# Nanobody mutants against a bacterial Pleckstrin homology domain-containing protein

Target, bacterial Pleckstrin homology domain-containing protein: MDKLGWIKDLVLSEQKMEESGMIDMNRGFDAKKILQEETIDYLQDLKSGFMEVTSAFNEMKGSTLGQIKIYGISNTIADFMLFRNGLKLIFSAKRAGEVIIRFTTVADSYIPSTQQNSQGETVGEDVLNASWGAYGQLVWKYKGHAVNLDYLVRYYMTRFIQESAR

Starting binder, a nanobody (numbered sequentially, not by an antibody scheme): QVQLVESGGGLVQPGGSLRLSCAASGFIFSAYEMNWVRQPPGKGLEWVSGIKGNGRKKTYADSVEGRFTIIRDNDKKMVYLQMTSLKTEDTAVYYCARYDRGGEEPVFYHEGQGTQVTVSS

This is the structural model for those sequences.
């Protein structure tokens, strides 16, 4: 496959600028608003992926005991969590361009989840950060490395199933 | 393995309509933006349309906006391209592609042979 993704991103970036200028030439380009919208979209796509894998797990398990449930949570319209056997896996937009991923139980919430490292990150919390790429595209990274969505869903789903087993 | 299988192409008159289909397997389909790209005779690939994983946002190249509609069915793992008001310039092999935003340069992954659309009087 030719690598045409960067050309597509440039086209979309230009279209967003044209829409902004067409609506209000005096307001200019609002990068923060666009980043917030893209963060919401990213979470919604991620939720869709978890819903697909959860449905497959629940169907293959064939029992109502130990089913995985997915709930929306109040912070943004896109925030969600997985729940099973008292374990929660939470995905939340902390701010525009920042998504947190956190496991929560009675044991996990005891002490370490309130500590922060030297970068201000909560211990026991994974953080995805977005930045604008060279072609105007949004790039999501974990500790500086680009995120493969298929592997991200597989990783957290595997860990969630294993840690929530009785 | 990722598989993308296109179908629904054919020979049509200018002004006609076609619906292309893409069957996807081997990955978590609903997490990925899906796209259509095309290759006109003797030319390189060009992007046609994209749709976000949850289906809420759709994008189109200027040359096809208003005439083509991208649709996805996450339950059936299908992507469609509804084409109307077809022009001779739409003649191409059409490919379904998964959009990956890895690293510094995003890529389209596709493994299908594409489906031929020929618009001719």
């Amino acid at each position: 496959m030719d690598k045409l993704g960067w050309i597509k991103d440039l086209v979309l970036s230009e279209q967003k600028m044209e829409e902004s200028g067409m609506i209000d030439m005096n307001r200019g380009f609002d990068a923060k608003k666009i980043l917030q919208e893209e963060t919401i979209d990213y979470l919604q796509d991620l939720k869709s992926g978890f819903m697909e894998v959860t449905s497959a797990f629940n169907e293959m398990k064939g029992s109502t005991l130990g089913q995985i449930k997915i709930y929306g949570i109040s912070n943004t319209i896109a925030d969600f969590m997985l729940f099973r056997n008292g374990l929660k896996l939470i995905f939340s937009a902390k701010r525009a361009g920042e998504v947190i991923i956190r496991f929560t139980t009675v044991a996990d919430s005891y002490i370490p989840s309130t500590q922060q490292n030297s970068q201000g990150e909560t211990v026991g919390e994974d953080v995805l950060n977005a930045s604008w790429g060279a072609y105007g595209q949004l790039v999501w990274k974990y500790k500086g490395h680009a995120v493969n969505l298929d592997y991200l869903v597989r990783y957290y789903m595997t860990r969630f199933i294993q840690e929530s087993a009785r | 393995q990722v598989q993308l299988v296109e179908s629904g192409g054919g020979l049509v008159q200018p002004g006609g309509s076609l619906r292309l289909s893409c069957a996807a397997s081997g990955f978590i389909f609903s997490a990925y933006e899906m796209n259509w790209v095309r290759q006109p005779p003797g030319k390189g690939l060009e992007w046609v349309s994209g749709i976000k994983g949850n289906g809420r946002k759709k994008t189109y190249a200027d040359s096809v906006e208003g005439r083509f509609t991208i649709i996805r069915d996450n339950d059936k793992k299908m992507v469609y391209l509804q084409m109307t008001s077809l022009k001779t310039e739409d003649t191409a092999v059409y490919y379904c592609a998964r959009y990956d935003r890895g690293g510094e340069e995003p890529v389209f992954y596709h493994e299908g042979q594409g489906t031929q659309v020929t618009v001719s009087s």

All structures and binding outcomes described here are computed rather than measured.

## 1. Mutant p.Ser30Gly

Binder Ser30 rests against target Ser48 and hydrogen-bonds to its backbone and to target Glu52. With p.Ser30Gly, affinity is predicted to increase, and this mutant becomes the template, the design on which further changes are made.

Gly30 bonds to both target residues through its backbone. Binder Asn74 gains a hydrogen bond to Ser48, while binder Ile28 loses contact with Glu52. Removing the side chain probably lets the loop sit more snugly against this helix.

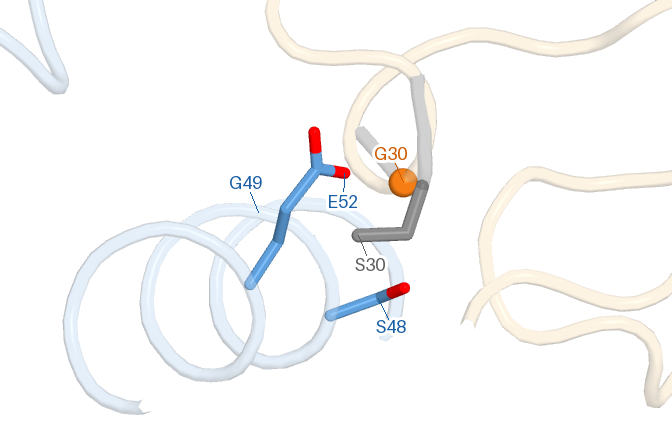
The p.Ser30Gly site (old residue gray, new orange) with target Ser48, Gly49 and Glu52 (blue). Here and below, any dashes link polar atoms that lie close in one sampled model; the description keeps to bonds found in a majority of the models.

## 2. Mutant p.Val107Thr

Binder Val107 only grazes target Asp2. After p.Val107Thr, the modelled interaction is essentially undisturbed, and the template is kept.

Thr107 makes fuller contact with Asp2. Threonine resembles valine in size and branching, which may explain why the exchange matters little.

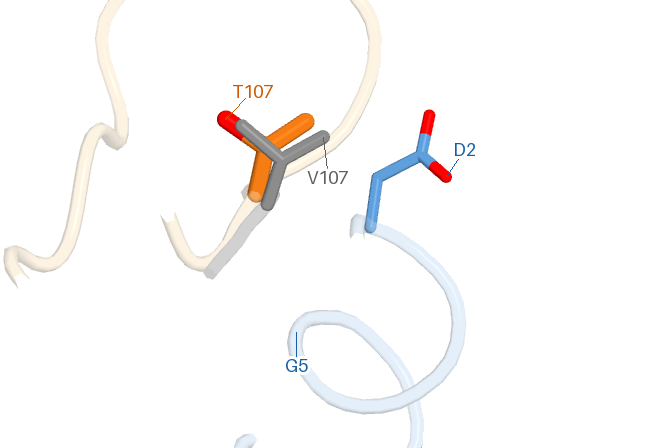
The p.Val107Thr site with target Asp2 and Gly5.

## 3. Mutant p.His110Tyr

Binder His110 makes marginal contact with target Met1. The predicted verdict on p.His110Tyr is worsened binding, and the change is dropped.

Tyr110 lies against target Met1 and Asp2, but binder Tyr32 loses its contact with target Leu149. The larger ring may gain contact at the chain terminus at the expense of more useful packing elsewhere.

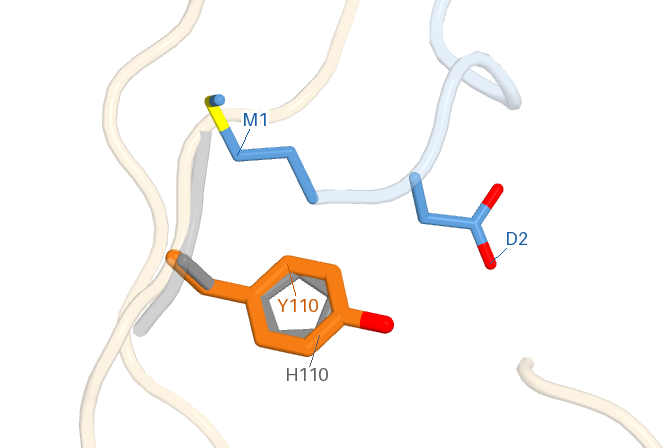
The p.His110Tyr site with target Met1 and Asp2.

## 4. Mutant p.Ile28Trp

Binder Ile28 nestles among target Gly49, Val53, Asp150 and Val153, and its backbone hydrogen-bonds to Asp150. In the event of p.Ile28Trp, affinity is expected to fall sharply, so isoleucine stays.

The mutant cannot be placed reliably on the target, leaving its contacts unknown. The indole is probably too bulky for this largely nonpolar patch between helices.

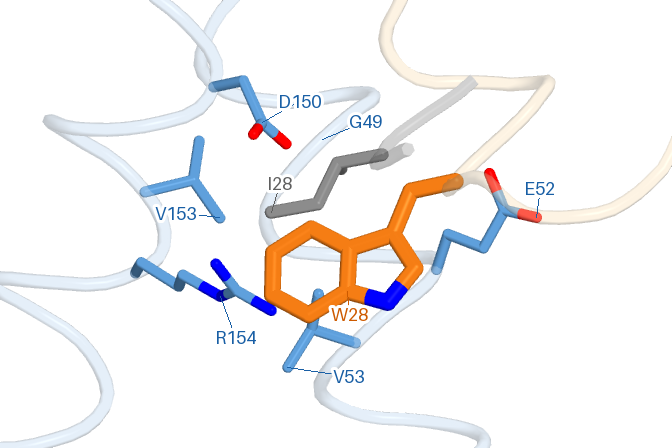
The p.Ile28Trp site with target Gly49, Val53, Asp150 and Val153.

## 5. Mutant p.Tyr32Phe

Binder Tyr32 leans on target Leu149 and Asp150 and hydrogen-bonds to the Asp150 backbone. Due to p.Tyr32Phe, the predicted interaction is severely undermined, and the template is unchanged.

No dependable model of the complex emerges. Since phenylalanine lacks only the hydroxyl, that group's hydrogen bond is likely an important anchor that ring packing cannot replace.

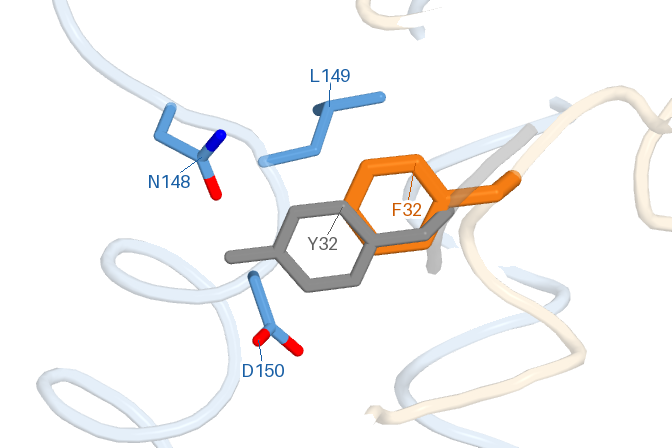
The p.Tyr32Phe site with target Asn148, Leu149 and Asp150.

## 6. Mutant p.Gly30Phe

Binder Gly30 forms backbone hydrogen bonds to target Ser48 and Glu52. For p.Gly30Phe, the computed verdict is much worse binding, and glycine is retained.

The binding geometry becomes uncertain. Glycine outperforms serine here and phenylalanine fares badly, suggesting that the backbone approaches the helix too closely to leave room for a large side chain.

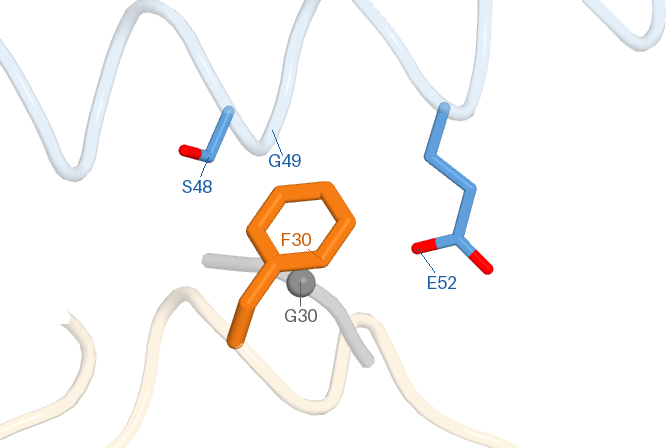
The p.Gly30Phe site with target Ser48, Gly49 and Glu52.

## 7. Mutant p.Glu33His

Binder Glu33 forms a salt bridge with target Lys8. With p.Glu33His, predicted affinity decreases steeply, and the change is discarded.

The position of His33 cannot be established with confidence. Histidine offers no negative charge to a lysine, so loss of the ion pair is the likely cause.

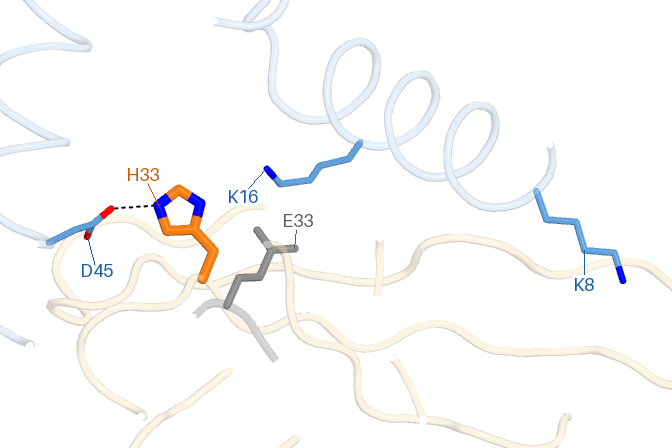
The p.Glu33His site with target Lys8, Lys16 and Asp45.

## 8. Mutant p.Asp100Gln

Binder Asp100 has no persistent contact with the target. Due to p.Asp100Gln, the modelled interaction is reinforced, and this mutant becomes the template.

Gln100 only brushes target Asn148, but the whole binder shifts. Binder Glu33 and Asn35 switch from target Lys8 to Lys16, binder Trp47 leaves Lys8, and binder Leu45 meets target Leu12. The glutamine's own contact hardly explains the gain. Removing a negative charge near a rather acidic surface may permit the new seating.

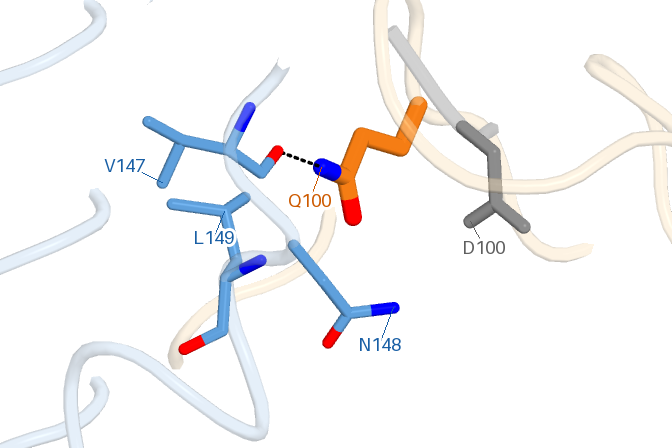
The p.Asp100Gln site with target Val147, Asn148 and Leu149, the old binder superposed on the new pose.

## 9. Mutant p.Asn35Asp

Binder Asn35 hydrogen-bonds to target Lys16. The predicted verdict on p.Asn35Asp is weaker binding, so the template stands.

Asp35 forms a salt bridge with target Lys8, and the binder moves again. Binder Glu33 and Trp47 return to Lys8, and binder Leu45 trades target Leu12 for Asp2. The added charge appears to draw the binder toward its earlier, less favorable arrangement, so a new salt bridge need not be a net gain.

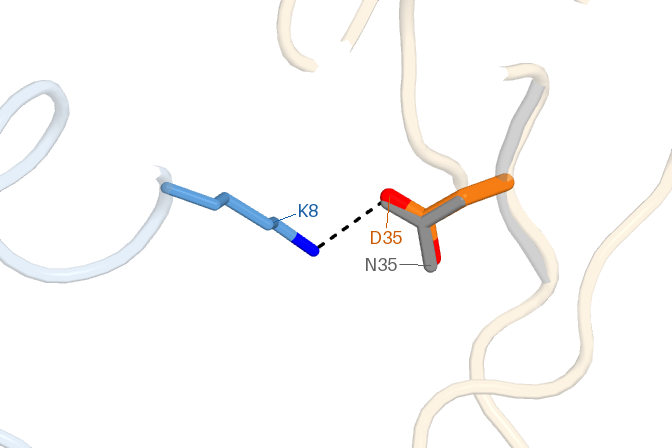
The p.Asn35Asp site with target Lys8, the old binder superposed on the new pose.

## 10. Mutant p.Gly50Trp

Binder Gly50 lies just within reach of target Lys16. In the event of p.Gly50Trp, affinity is expected to drop greatly, and glycine stays.

No trustworthy placement is found for this mutant. A tryptophan here probably crowds the space where Lys16 meets binder Glu33.

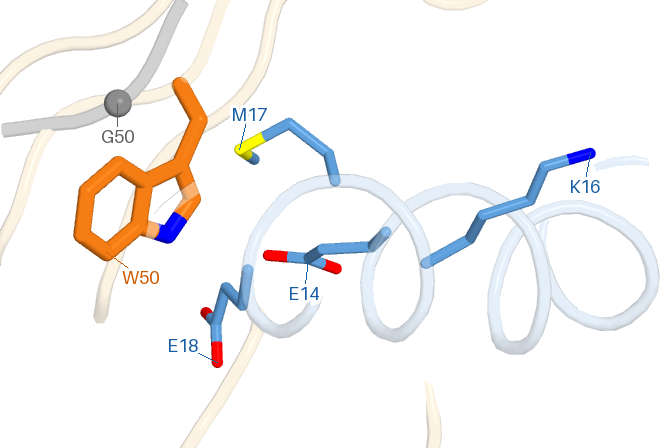
The p.Gly50Trp site with target Glu14, Lys16, Met17 and Glu18.

## 11. Mutant p.Pro106His

Binder Pro106 sits against target Met1. After p.Pro106His, the computed interaction is about as strong as before, and the change is not adopted.

His106 makes only faint contact with target Asp9. Neither the proline ring nor its contact with Met1 seems essential in this template.

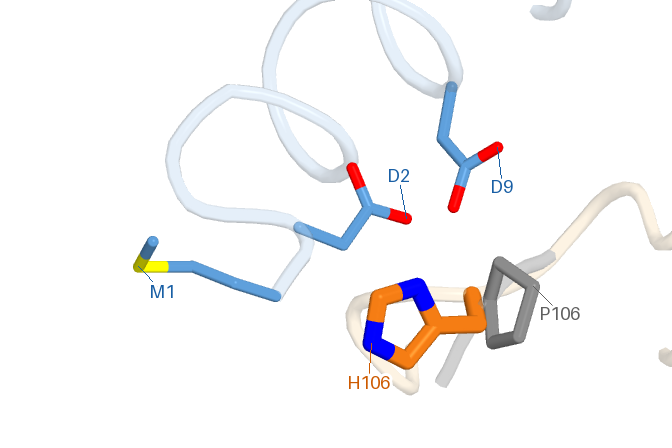
The p.Pro106His site with target Met1, Asp2 and Asp9.

## 12. Mutant p.Glu105Asn

Binder Glu105 has no stable partner on the target. For p.Glu105Asn, predicted binding holds steady, and the template is kept.

Asn105 likewise finds no lasting partner, and binder Trp47 loses its packing against target Gln15 at no evident cost. Position 105 probably faces solvent, where either polar residue is acceptable.

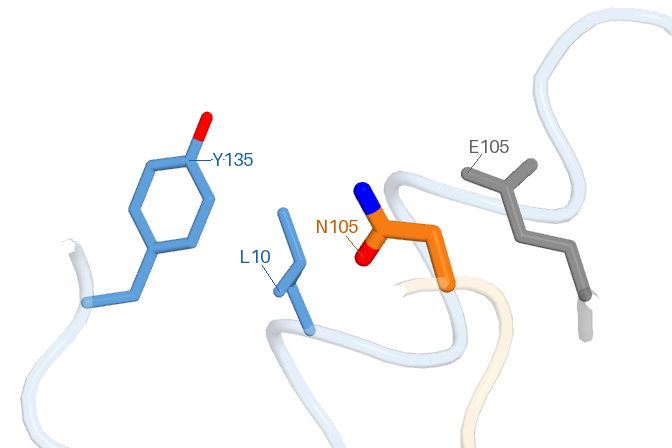
The p.Glu105Asn site with target Leu10 and Tyr135, the old binder superposed on the new pose.

## 13. Mutant p.Pro106Val

The template still has binder Pro106 in contact with target Met1. With p.Pro106Val, affinity is predicted to decrease, and proline is retained.

Val106 contacts target Tyr135 and Gln137, and binder Glu104 gains a backbone hydrogen bond to Gln137. However, binder Ile28 and Tyr32 lose their hydrogen bonds to target Asp150, and Tyr32 parts from target Leu149. Because histidine is tolerated, losing proline is an unlikely explanation. More plausibly, the new valine contacts pull the binder away from those anchors.

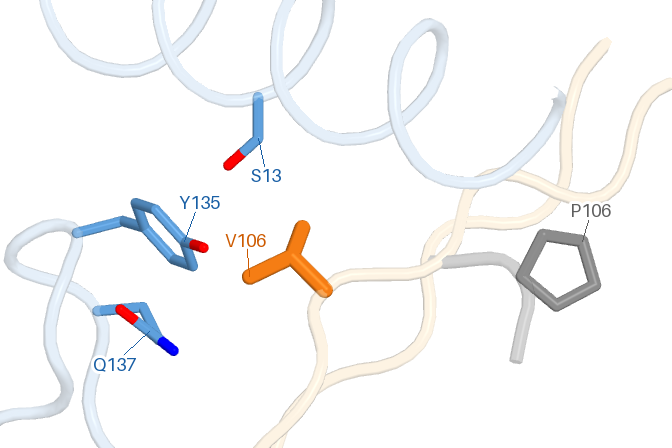
The p.Pro106Val site with target Ser13, Tyr135 and Gln137, the old binder superposed on the new pose.

## 14. Mutant p.Lys52Arg

Binder Lys52 lies against target Asp41 and forms a salt bridge with it. Due to p.Lys52Arg, the predicted interaction is strengthened, and this mutant becomes the template.

Arg52 keeps that bridge and also pairs with target Glu38 and Asp45. Its broad guanidinium group probably spans this acidic helix face better than lysine's single amine. Elsewhere, binder Tyr32 and Asn54 gain hydrogen bonds to target Asp150 and Asp45, respectively, while binder Val107 loses its backbone bond to target Asp9.

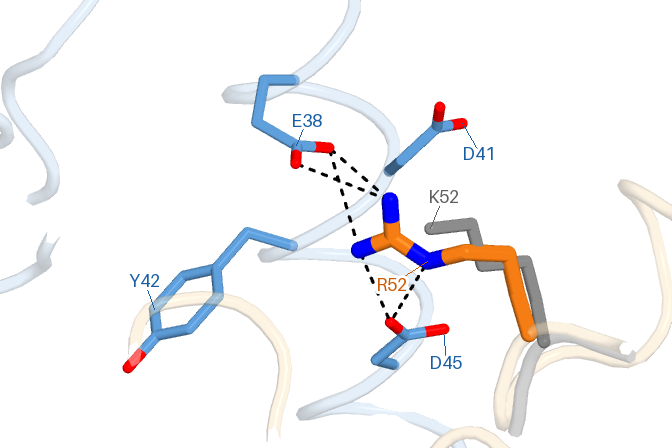
The p.Lys52Arg site with target Glu38, Asp41, Tyr42 and Asp45.

## 15. Mutant p.Phe108Ser

Binder Phe108 covers target Leu12, Ser13 and Lys16, with a backbone hydrogen bond to target Asp9. The computed verdict on p.Phe108Ser is worsened binding, and phenylalanine stays.

Ser108 makes no sustained contact, and binder Glu104 and Pro106 lose contacts with target Gln137 and Ser13, respectively. Binder Tyr109 now reaches Leu12, but apparently cannot make up for the ring lost from this helix surface.

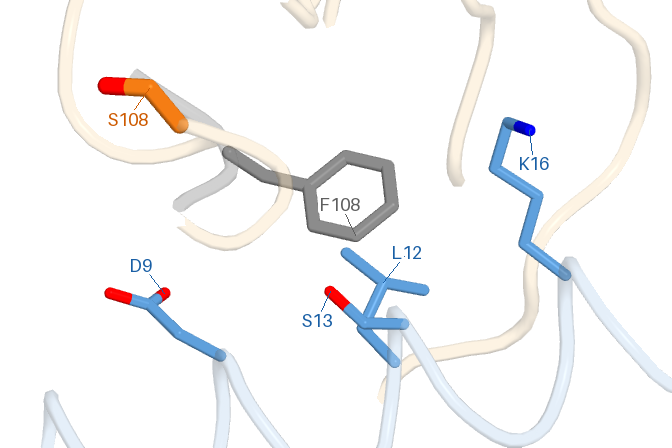
The p.Phe108Ser site with target Asp9, Leu12, Ser13 and Lys16.

## Final design and target preferences

The best design is p.Ser30Gly + p.Lys52Arg + p.Asp100Gln. It is predicted to bind far better than the starting nanobody, and its interface is modelled with confidence.

Final sequence: QVQLVESGGGLVQPGGSLRLSCAASGFIFGAYEMNWVRQPPGKGLEWVSGIRGNGRKKTYADSVEGRFTIIRDNDKKMVYLQMTSLKTEDTAVYYCARYQRGGEEPVFYHEGQGTQVTVSS

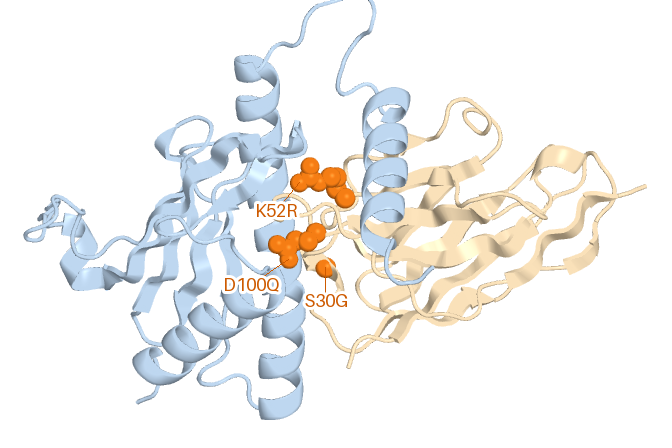
The final complex, with the target pale blue, the binder pale orange and side chains that differ from the start as orange spheres.

The predictions favor a binder anchored by an aliphatic Ile28 against target Val53 and Val153, and by Tyr32 with its hydroxyl available to target Asp150. They favor glycine at binder position 30, where the backbone does the bonding, and a large nonpolar ring at 108 over target Leu12, Ser13 and Lys16.

Charge is best matched locally, with binder Arg52 facing target Glu38, Asp41 and Asp45, and binder Glu33 facing target Lys16. Neutral amides are preferred to aspartate at binder positions 35 and 100. In the final model, Gln100 hydrogen-bonds to the backbone of target Val147 and Leu149.

The predictions disfavor bulky aromatics at binder positions 28, 30 and 50, as well as valine at 106 and tyrosine at 110, whose new contacts come with losses at Tyr32. Asparagine at 105, histidine at 106 and threonine at 107 are tolerated but offer no predicted gain.